# Mutating a minibinder against a RelE/StbE family toxin

The target is a type II toxin-antitoxin system mRNA interferase toxin of the RelE/StbE family, from Verrucomicrobiota.

Target sequence: MSQATEIYSREFDSVFLKLPPRIRELVEAKIRDLGSHLADFPHRRLKGRSEYRLRAGDYRIIYEFDRARNILYLIAIGHRREVYR

Starting binder: EPEKAVVAFTAPPEEALRLIDLLFAYAAEQGLDSSGIRMNRAREGDNYFYVFVLPREVYEAVMRQKRNEKYYPLYRAFRRSLGRDAGRFARALQ

This is the structural model for those sequences.
Amino acid sequence: MSQATEIYSREFDSVFLKLPPRIRELVEAKIRDLGSHLADFPHRRLKGRSEYRLRAGDYRIIYEFDRARNILYLIAIGHRREVYR
Amino acid sequence: EPEKAVVAFTAPPEEALRLIDLLFAYAAEQGLDSSGIRMNRAREGDNYFYVFVLPREVYEAVMRQKRNEKYYPLYRAFRRSLGRDAGRFARALQ
């Protein structure tokens, strides 16, 4: 399974590029893992929305994807503390 | 497709953010329409690319700024654009 092309929105990068290096590395690792098996990944869709969420430590990544083209769209990232799993 | 240009280049993330801010500042200074300016970062393999989509007239105006010290960083980035990569990413973004 080939690695998905990753497309990062300006909104995502406006937060991501200001994160501490350690957190950026964690986020990148999670995105790489997601993109390495996009078709088989257990995607978690946001309730009532077309987007999906991915957890990276205390951060949530909002994304969409195109399975046919093997493209991962990184839409937004933010700090979330409401979920302890 | 008519009136847009696509520029793809590599740069450190902080430089890319400065370049997009500079592009908006340039468009404002020149009275050019900036409503169609977009930036995305794309990754393939181990390489990151910054992809700017912009009105053709803004692109052409930047390309005339070779001797303008304030806006030379935009000219340099646009001059070094990776043509085939720009085309590929343009379709992915549309």

Every structure and binding outcome here is a computed prediction, and none has been measured.

Design 1. The starting binder is the first template, the best design so far against which mutations are compared. R41->S changes a residue in its second strand that forms a salt bridge with target D13, rests against target Y8 and hydrogen-bonds to Y8 backbone to backbone. The mutation is predicted to be very harmful, and the binder can no longer be placed reliably. Serine is short and uncharged, so losing arginine's reach and charge is the likely cause.

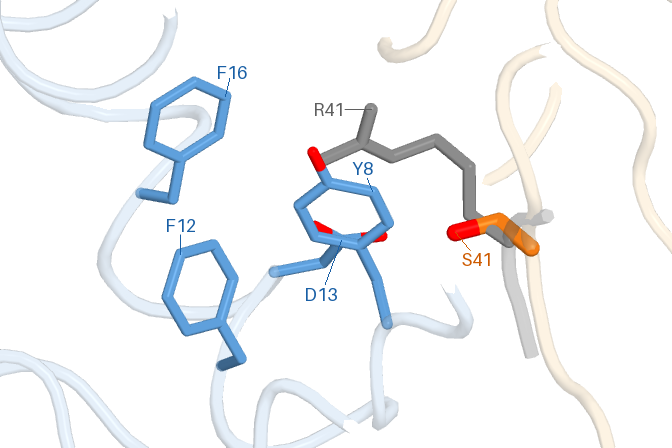
R41->S overlaid on the template's pose near target Y8, F12, D13 and F16, with the old side chain gray, the new one orange and target residues blue. In every panel, a dashed line is a polar contact in that particular model; the text counts only contacts that most of the models share.

Design 2. R41->H puts a ring in place of the same arginine, the partner of target Y8 and D13. This too is predicted to be very harmful, leaving the pose uncertain. Histidine is shorter, stiffer and mostly neutral, so it probably cannot reproduce the salt bridge.

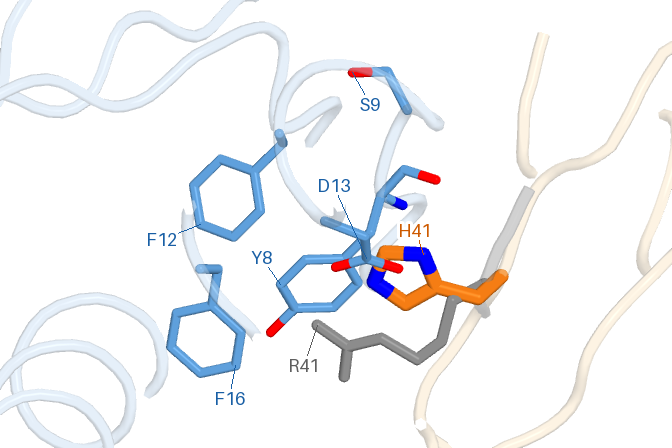
R41->H overlaid on the template's pose beside target Y8, D13 and F16.

Design 3. R41->Y and R43->F make both of the strand's central arginines aromatic. Binder R41 meets target Y8 and D13, while R43 has a backbone hydrogen bond and a salt bridge with target E6 and lies near the like-charged target R32. Together they are predicted to be severely harmful, and no dependable complex emerges. Neither ring can balance an acidic partner, though the blame cannot be divided between them.

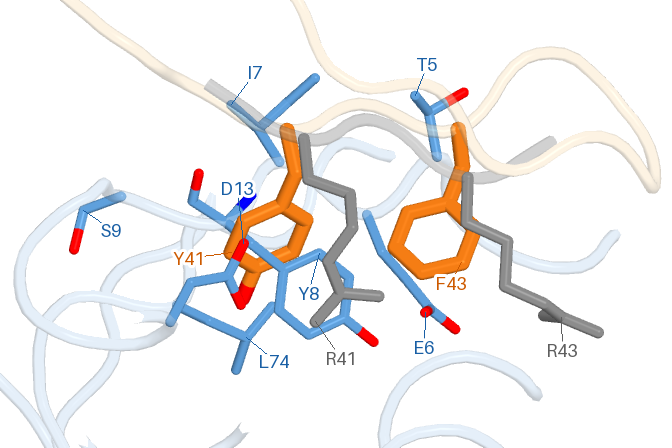
R41->Y and R43->F overlaid on the template's pose near target E6, Y8 and D13.

Design 4. R41->M comes with E44->L, which replaces a binder glutamate that contacts and hydrogen-bonds to target T5. The pair is predicted to be very harmful, with the binder's position unresolved. Methionine keeps much of arginine's length without its charge, and leucine's side chain cannot hydrogen-bond. Either loss could matter.

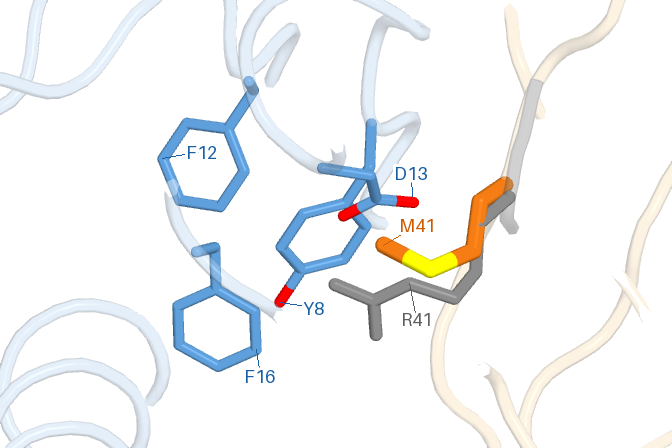
R41->M overlaid on the template's pose near target Y8, D13 and F16.

Design 5. R43->T shortens the binder arginine that sits between target E6 and R32. The change is predicted to be harmful. Threonine keeps the backbone pairing with E6, adds hydrogen bonds to that residue and touches target Y8, while binder F24 settles against target R10. These contacts apparently do not make up for a long, charged side chain, even with the repulsion from R32 gone.

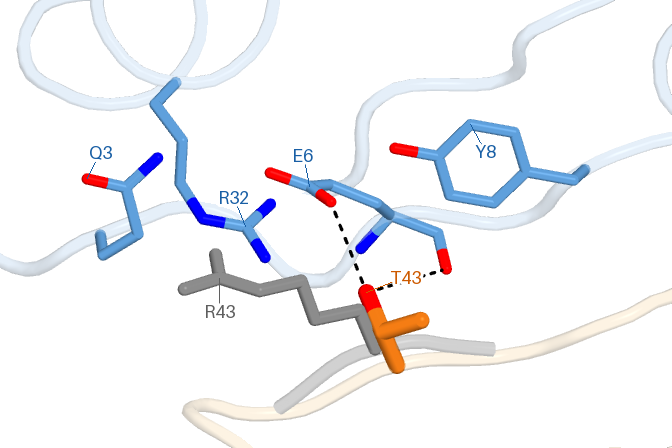
R43->T with target E6, Y8 and R32.

Design 6. R91->S alters a residue in the binder's fourth helix that only grazes target R69. It is predicted to be harmless but brings no gain, so the template stays. S91 hydrogen-bonds to R69 through the backbone, while binder R43 loses its salt bridge with target E6. The changes may offset each other, or that bridge may matter little by itself.

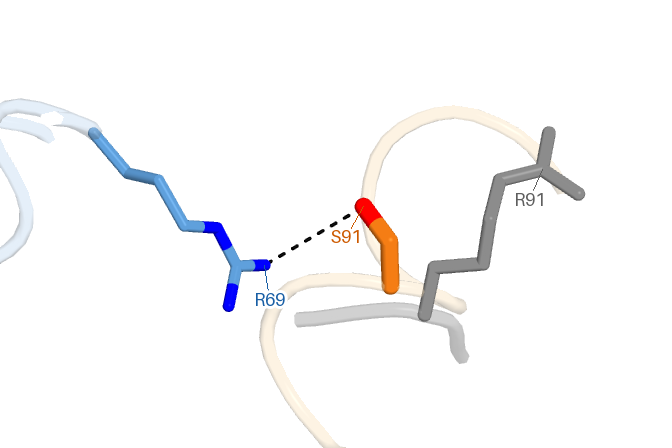
R91->S beside target R69.

Design 7. F24->E puts an acid in the binder's first helix, where phenylalanine brushes target R10, and R41->M removes the charge facing target D13. The combination is predicted to be very harmful and yields no trustworthy pose. Glutamate might in principle pair with R10, but any benefit is hidden in a design that also lacks R41.

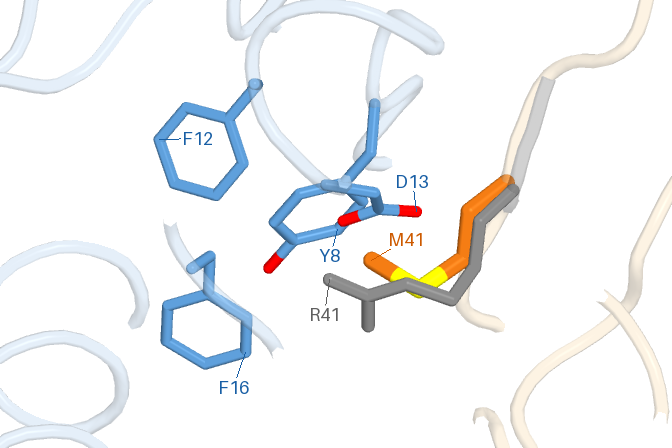
R41->M overlaid on the template's pose beside target Y8, F12, D13 and F16.

Design 8. E57->D trims an acidic side chain in the binder's second helix that has no lasting contact with the target. The mutation is predicted to be helpful, and this design becomes the template. D57 makes no lasting contact either, so the interface does not explain the gain. An effect on the binder's own fold is possible.

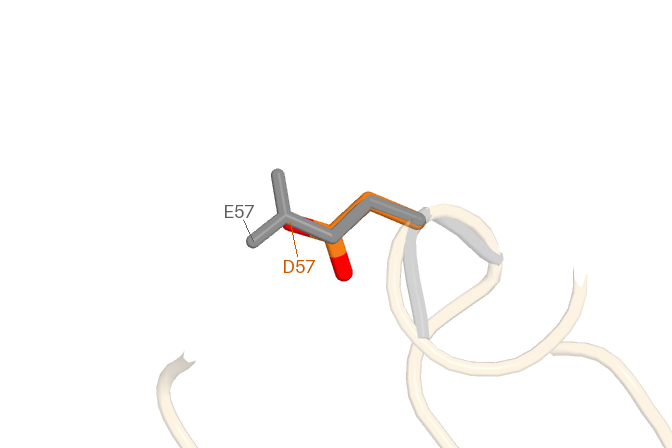
E57->D, with the old binder overlaid on the new pose and no target residue close enough to draw.

Design 9. M39->Y changes a second-strand residue that, in the new template, lies against target R10 and pairs with its backbone. G87->S accompanies it in the fourth helix, clear of the target. The result is predicted to be very harmful. The binder shifts: Y39 pairs with the backbone of target Y8 and hydrogen-bonds to target S9 and D13, while binder N40 loses target I7 and Y8. S87 makes no steady contact, making tyrosine the likelier cause.

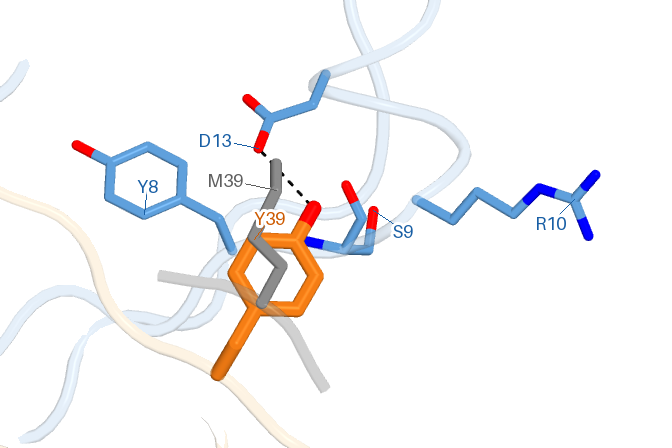
M39->Y near target Y8, S9, R10 and D13, with the old binder overlaid on the new pose.

Design 10. R41->E reverses the charge facing target D13, and R91->W enlarges a binder residue whose backbone now hydrogen-bonds to target R69. These mutations are predicted to be highly harmful, and the binding arrangement becomes uncertain. Repulsion between glutamate and D13 is a plausible reason, although tryptophan's share is unknown.

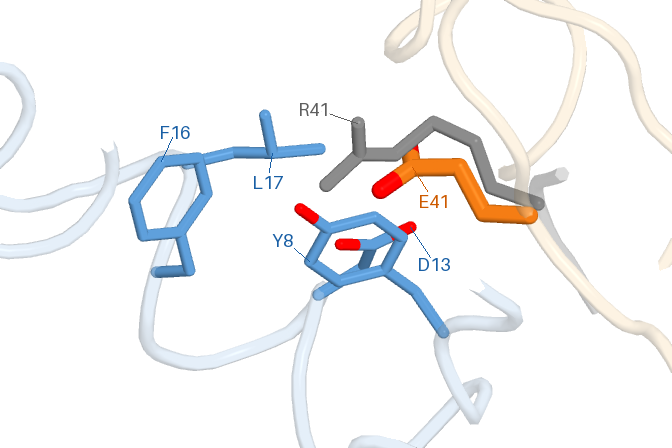
R41->E overlaid on the template's pose near target Y8, D13, F16 and L17.

Design 11. R41->S returns on the template carrying D57, where the arginine still meets target Y8 and D13. Here it is predicted to be harmful, though less so than in design 1. Serine retains the backbone pairing with Y8 and hydrogen-bonds to D13, and binder Y48 moves against Y8. A neutral hydrogen bond seems only a partial substitute for arginine's salt bridge and broad contact.

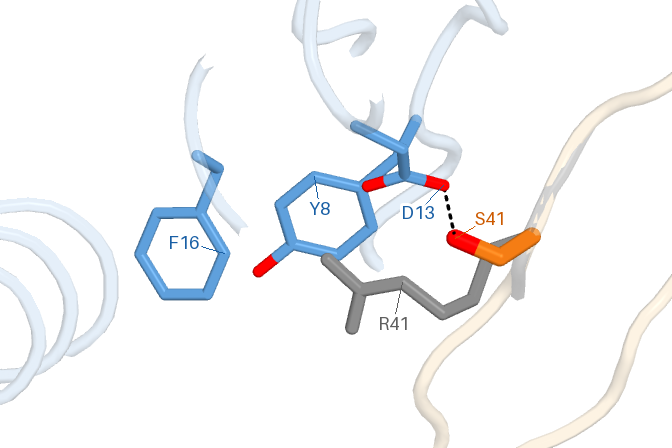
R41->S with target Y8, D13 and F16.

Design 12. M39->Y is now made alone, replacing the binder methionine next to target R10. By itself it is predicted to be very harmful, so G87->S is not needed to explain design 9. The pose shifts again, Y39 engages target Y8, S9 and D13, and binder N40 loses the same partners. The rigid ring may fit less well than flexible methionine, despite its new hydrogen bonds.

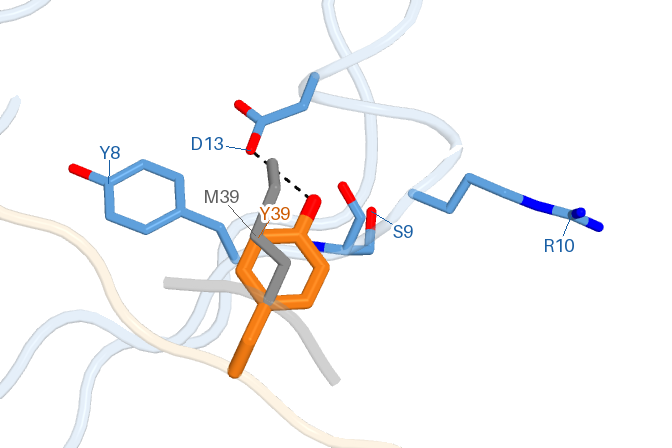
M39->Y beside target Y8, S9, R10 and D13, with the old binder overlaid on the new pose.

Design 13. P13->A changes a residue in the binder's first helix that touches target L17, and R41->P replaces the partner of target Y8 and D13. The prediction is that the pair is very harmful, with no reliable placement on the target. Proline lacks both the charge and the backbone NH used in strand pairing, which makes it the likelier culprit, but alanine is not tested separately.

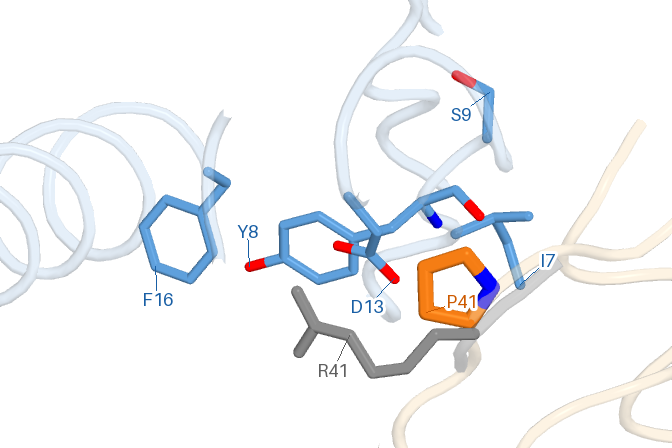
R41->P overlaid on the template's pose near target I7, Y8 and D13.

Design 14. R91->M and L93->M both fall in the binder's fourth helix, where R91 has a backbone hydrogen bond to target R69 and L93 skims target I7. The double mutation is predicted to be harmful. The methionines preserve those contacts, but binder M39 loses its backbone pairing with target R10, and binder F89 leaves I7. The damage may therefore be indirect.

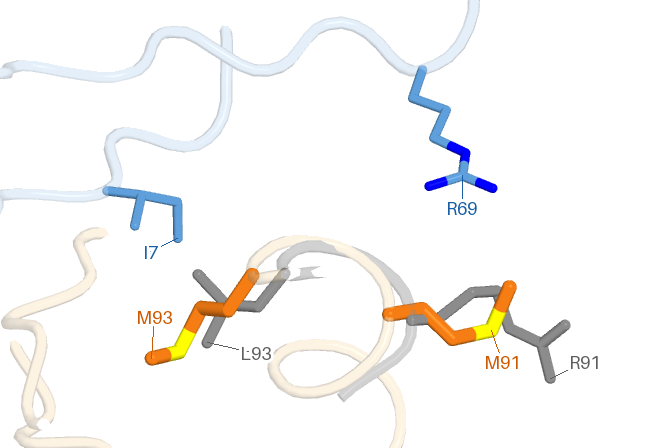
R91->M and L93->M with target I7 and R69.

Design 15. A42->E changes a second-strand residue in faint contact with target E6 and I7, while R84->E reverses a charge in a binder loop with no steady target contact. Together they are predicted to be helpful, and both join D57 in the template. Neither glutamate holds on to the target, but the pose shifts. Binder L17 gains contact with target S14, L17 and K18, while binder I20 and M39 give up contacts with target R10, and binder N40 leaves target I7. Design 12 shows some of the same changes with the opposite outcome, so they do not fully explain the gain, and neither mutation can be credited alone.

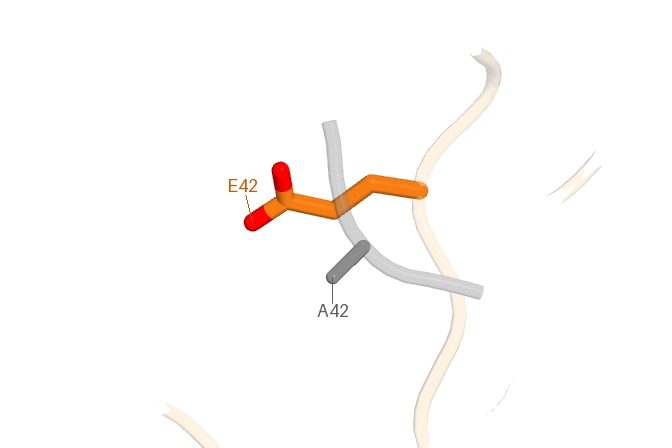
A42->E, with the old binder overlaid on the new pose and no target residue near enough to show.

Design 16. L93->R puts a charge near the binder's C-terminus, where leucine lightly touches target T5 and I7. The mutation is predicted to be harmful. Arginine keeps no steady contact with the target. Leucine may supply useful nonpolar contact or support the binder's helix, but its contacts are too faint to settle the reason.

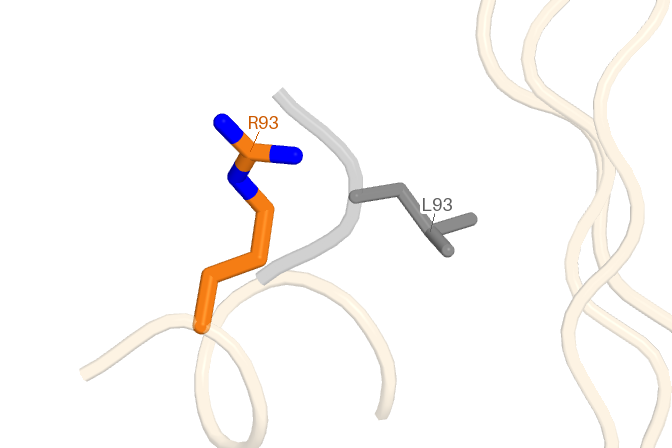
L93->R, with the old binder overlaid on the new pose and no target residue close enough to draw.

Design 17. R41->S is combined with G87->S, which lies away from the target. In this template, binder R41 rests against target Y8 and F16 and still forms its salt bridge with D13. The pair is predicted to be very harmful, and the pose is no longer dependable. Serine is probably too small to fill the space beside those aromatic rings, and it cannot balance D13's charge.

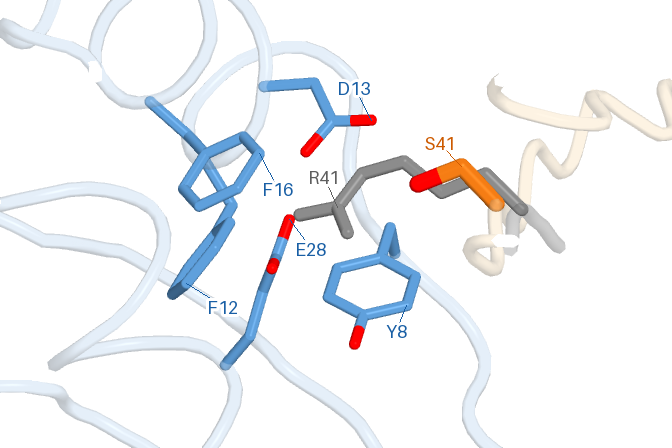
R41->S overlaid on the template's pose near target Y8, D13, F16 and E28.

Design 18. A27->V enlarges a residue in the binder's first helix with no steady target contact, while R41->S removes the side chain lying against target Y8, D13 and F16. This combination is also predicted to be very harmful, with no convincing complex. Valine's effect is unknown, but the earlier serine designs point to the missing arginine.

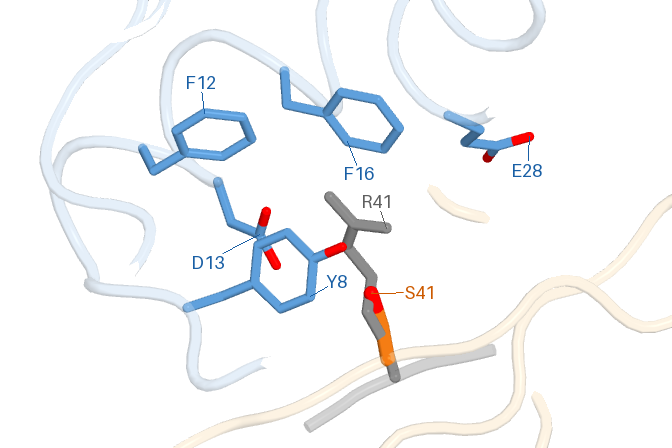
R41->S overlaid on the template's pose beside target Y8, F12, D13 and F16.

The best design overall is design 15, which carries A42->E, E57->D and R84->E. It is predicted to bind far better than the starting binder, and its interface is modelled with confidence.

Final binder: EPEKAVVAFTAPPEEALRLIDLLFAYAAEQGLDSSGIRMNREREGDNYFYVFVLPRDVYEAVMRQKRNEKYYPLYRAFRRSLGEDAGRFARALQ

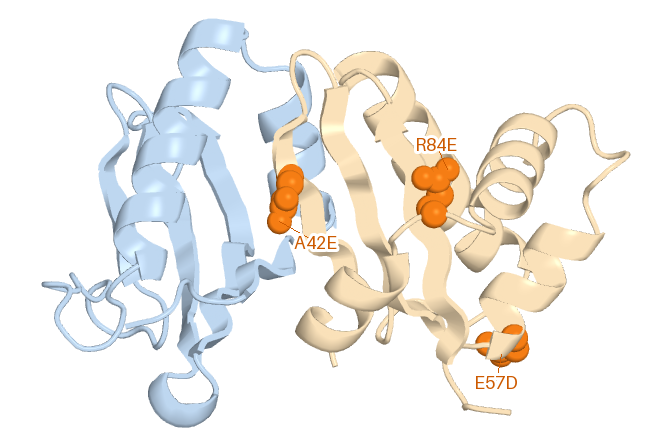
The whole final complex, with the target pale blue, the binder pale orange and the side chains that differ from the start as orange spheres.

The predictions favor a binder that lays a strand along target E6 to Y8 and presents a long, positive side chain to target D13. Binder R41 does this while resting against target Y8 and F16, and every design that replaces it fares worse. Position 39, which pairs with the backbone of Y8 in the final pose, favors flexible methionine over tyrosine. Position 43 favors arginine over threonine and ends in a salt bridge with target E28.

Around that strand, the final model uses nonpolar and aromatic side chains. Binder L17 lies against target S14, L17 and K18, and binder F24 against target R10. Binder Y48 covers target F16 and L17 and hydrogen-bonds to target R24 and E28, while binder Y50 hydrogen-bonds to target D13. These roles come from the model, since none of the four is mutated alone.

The predictions argue against removing or reversing the charge at binder position 41, placing tyrosine at 39 or putting arginine at 93. They favor keeping the central contacts intact and exploring positions outside them, where the helpful mutations are all acidic and make no steady contact with the target.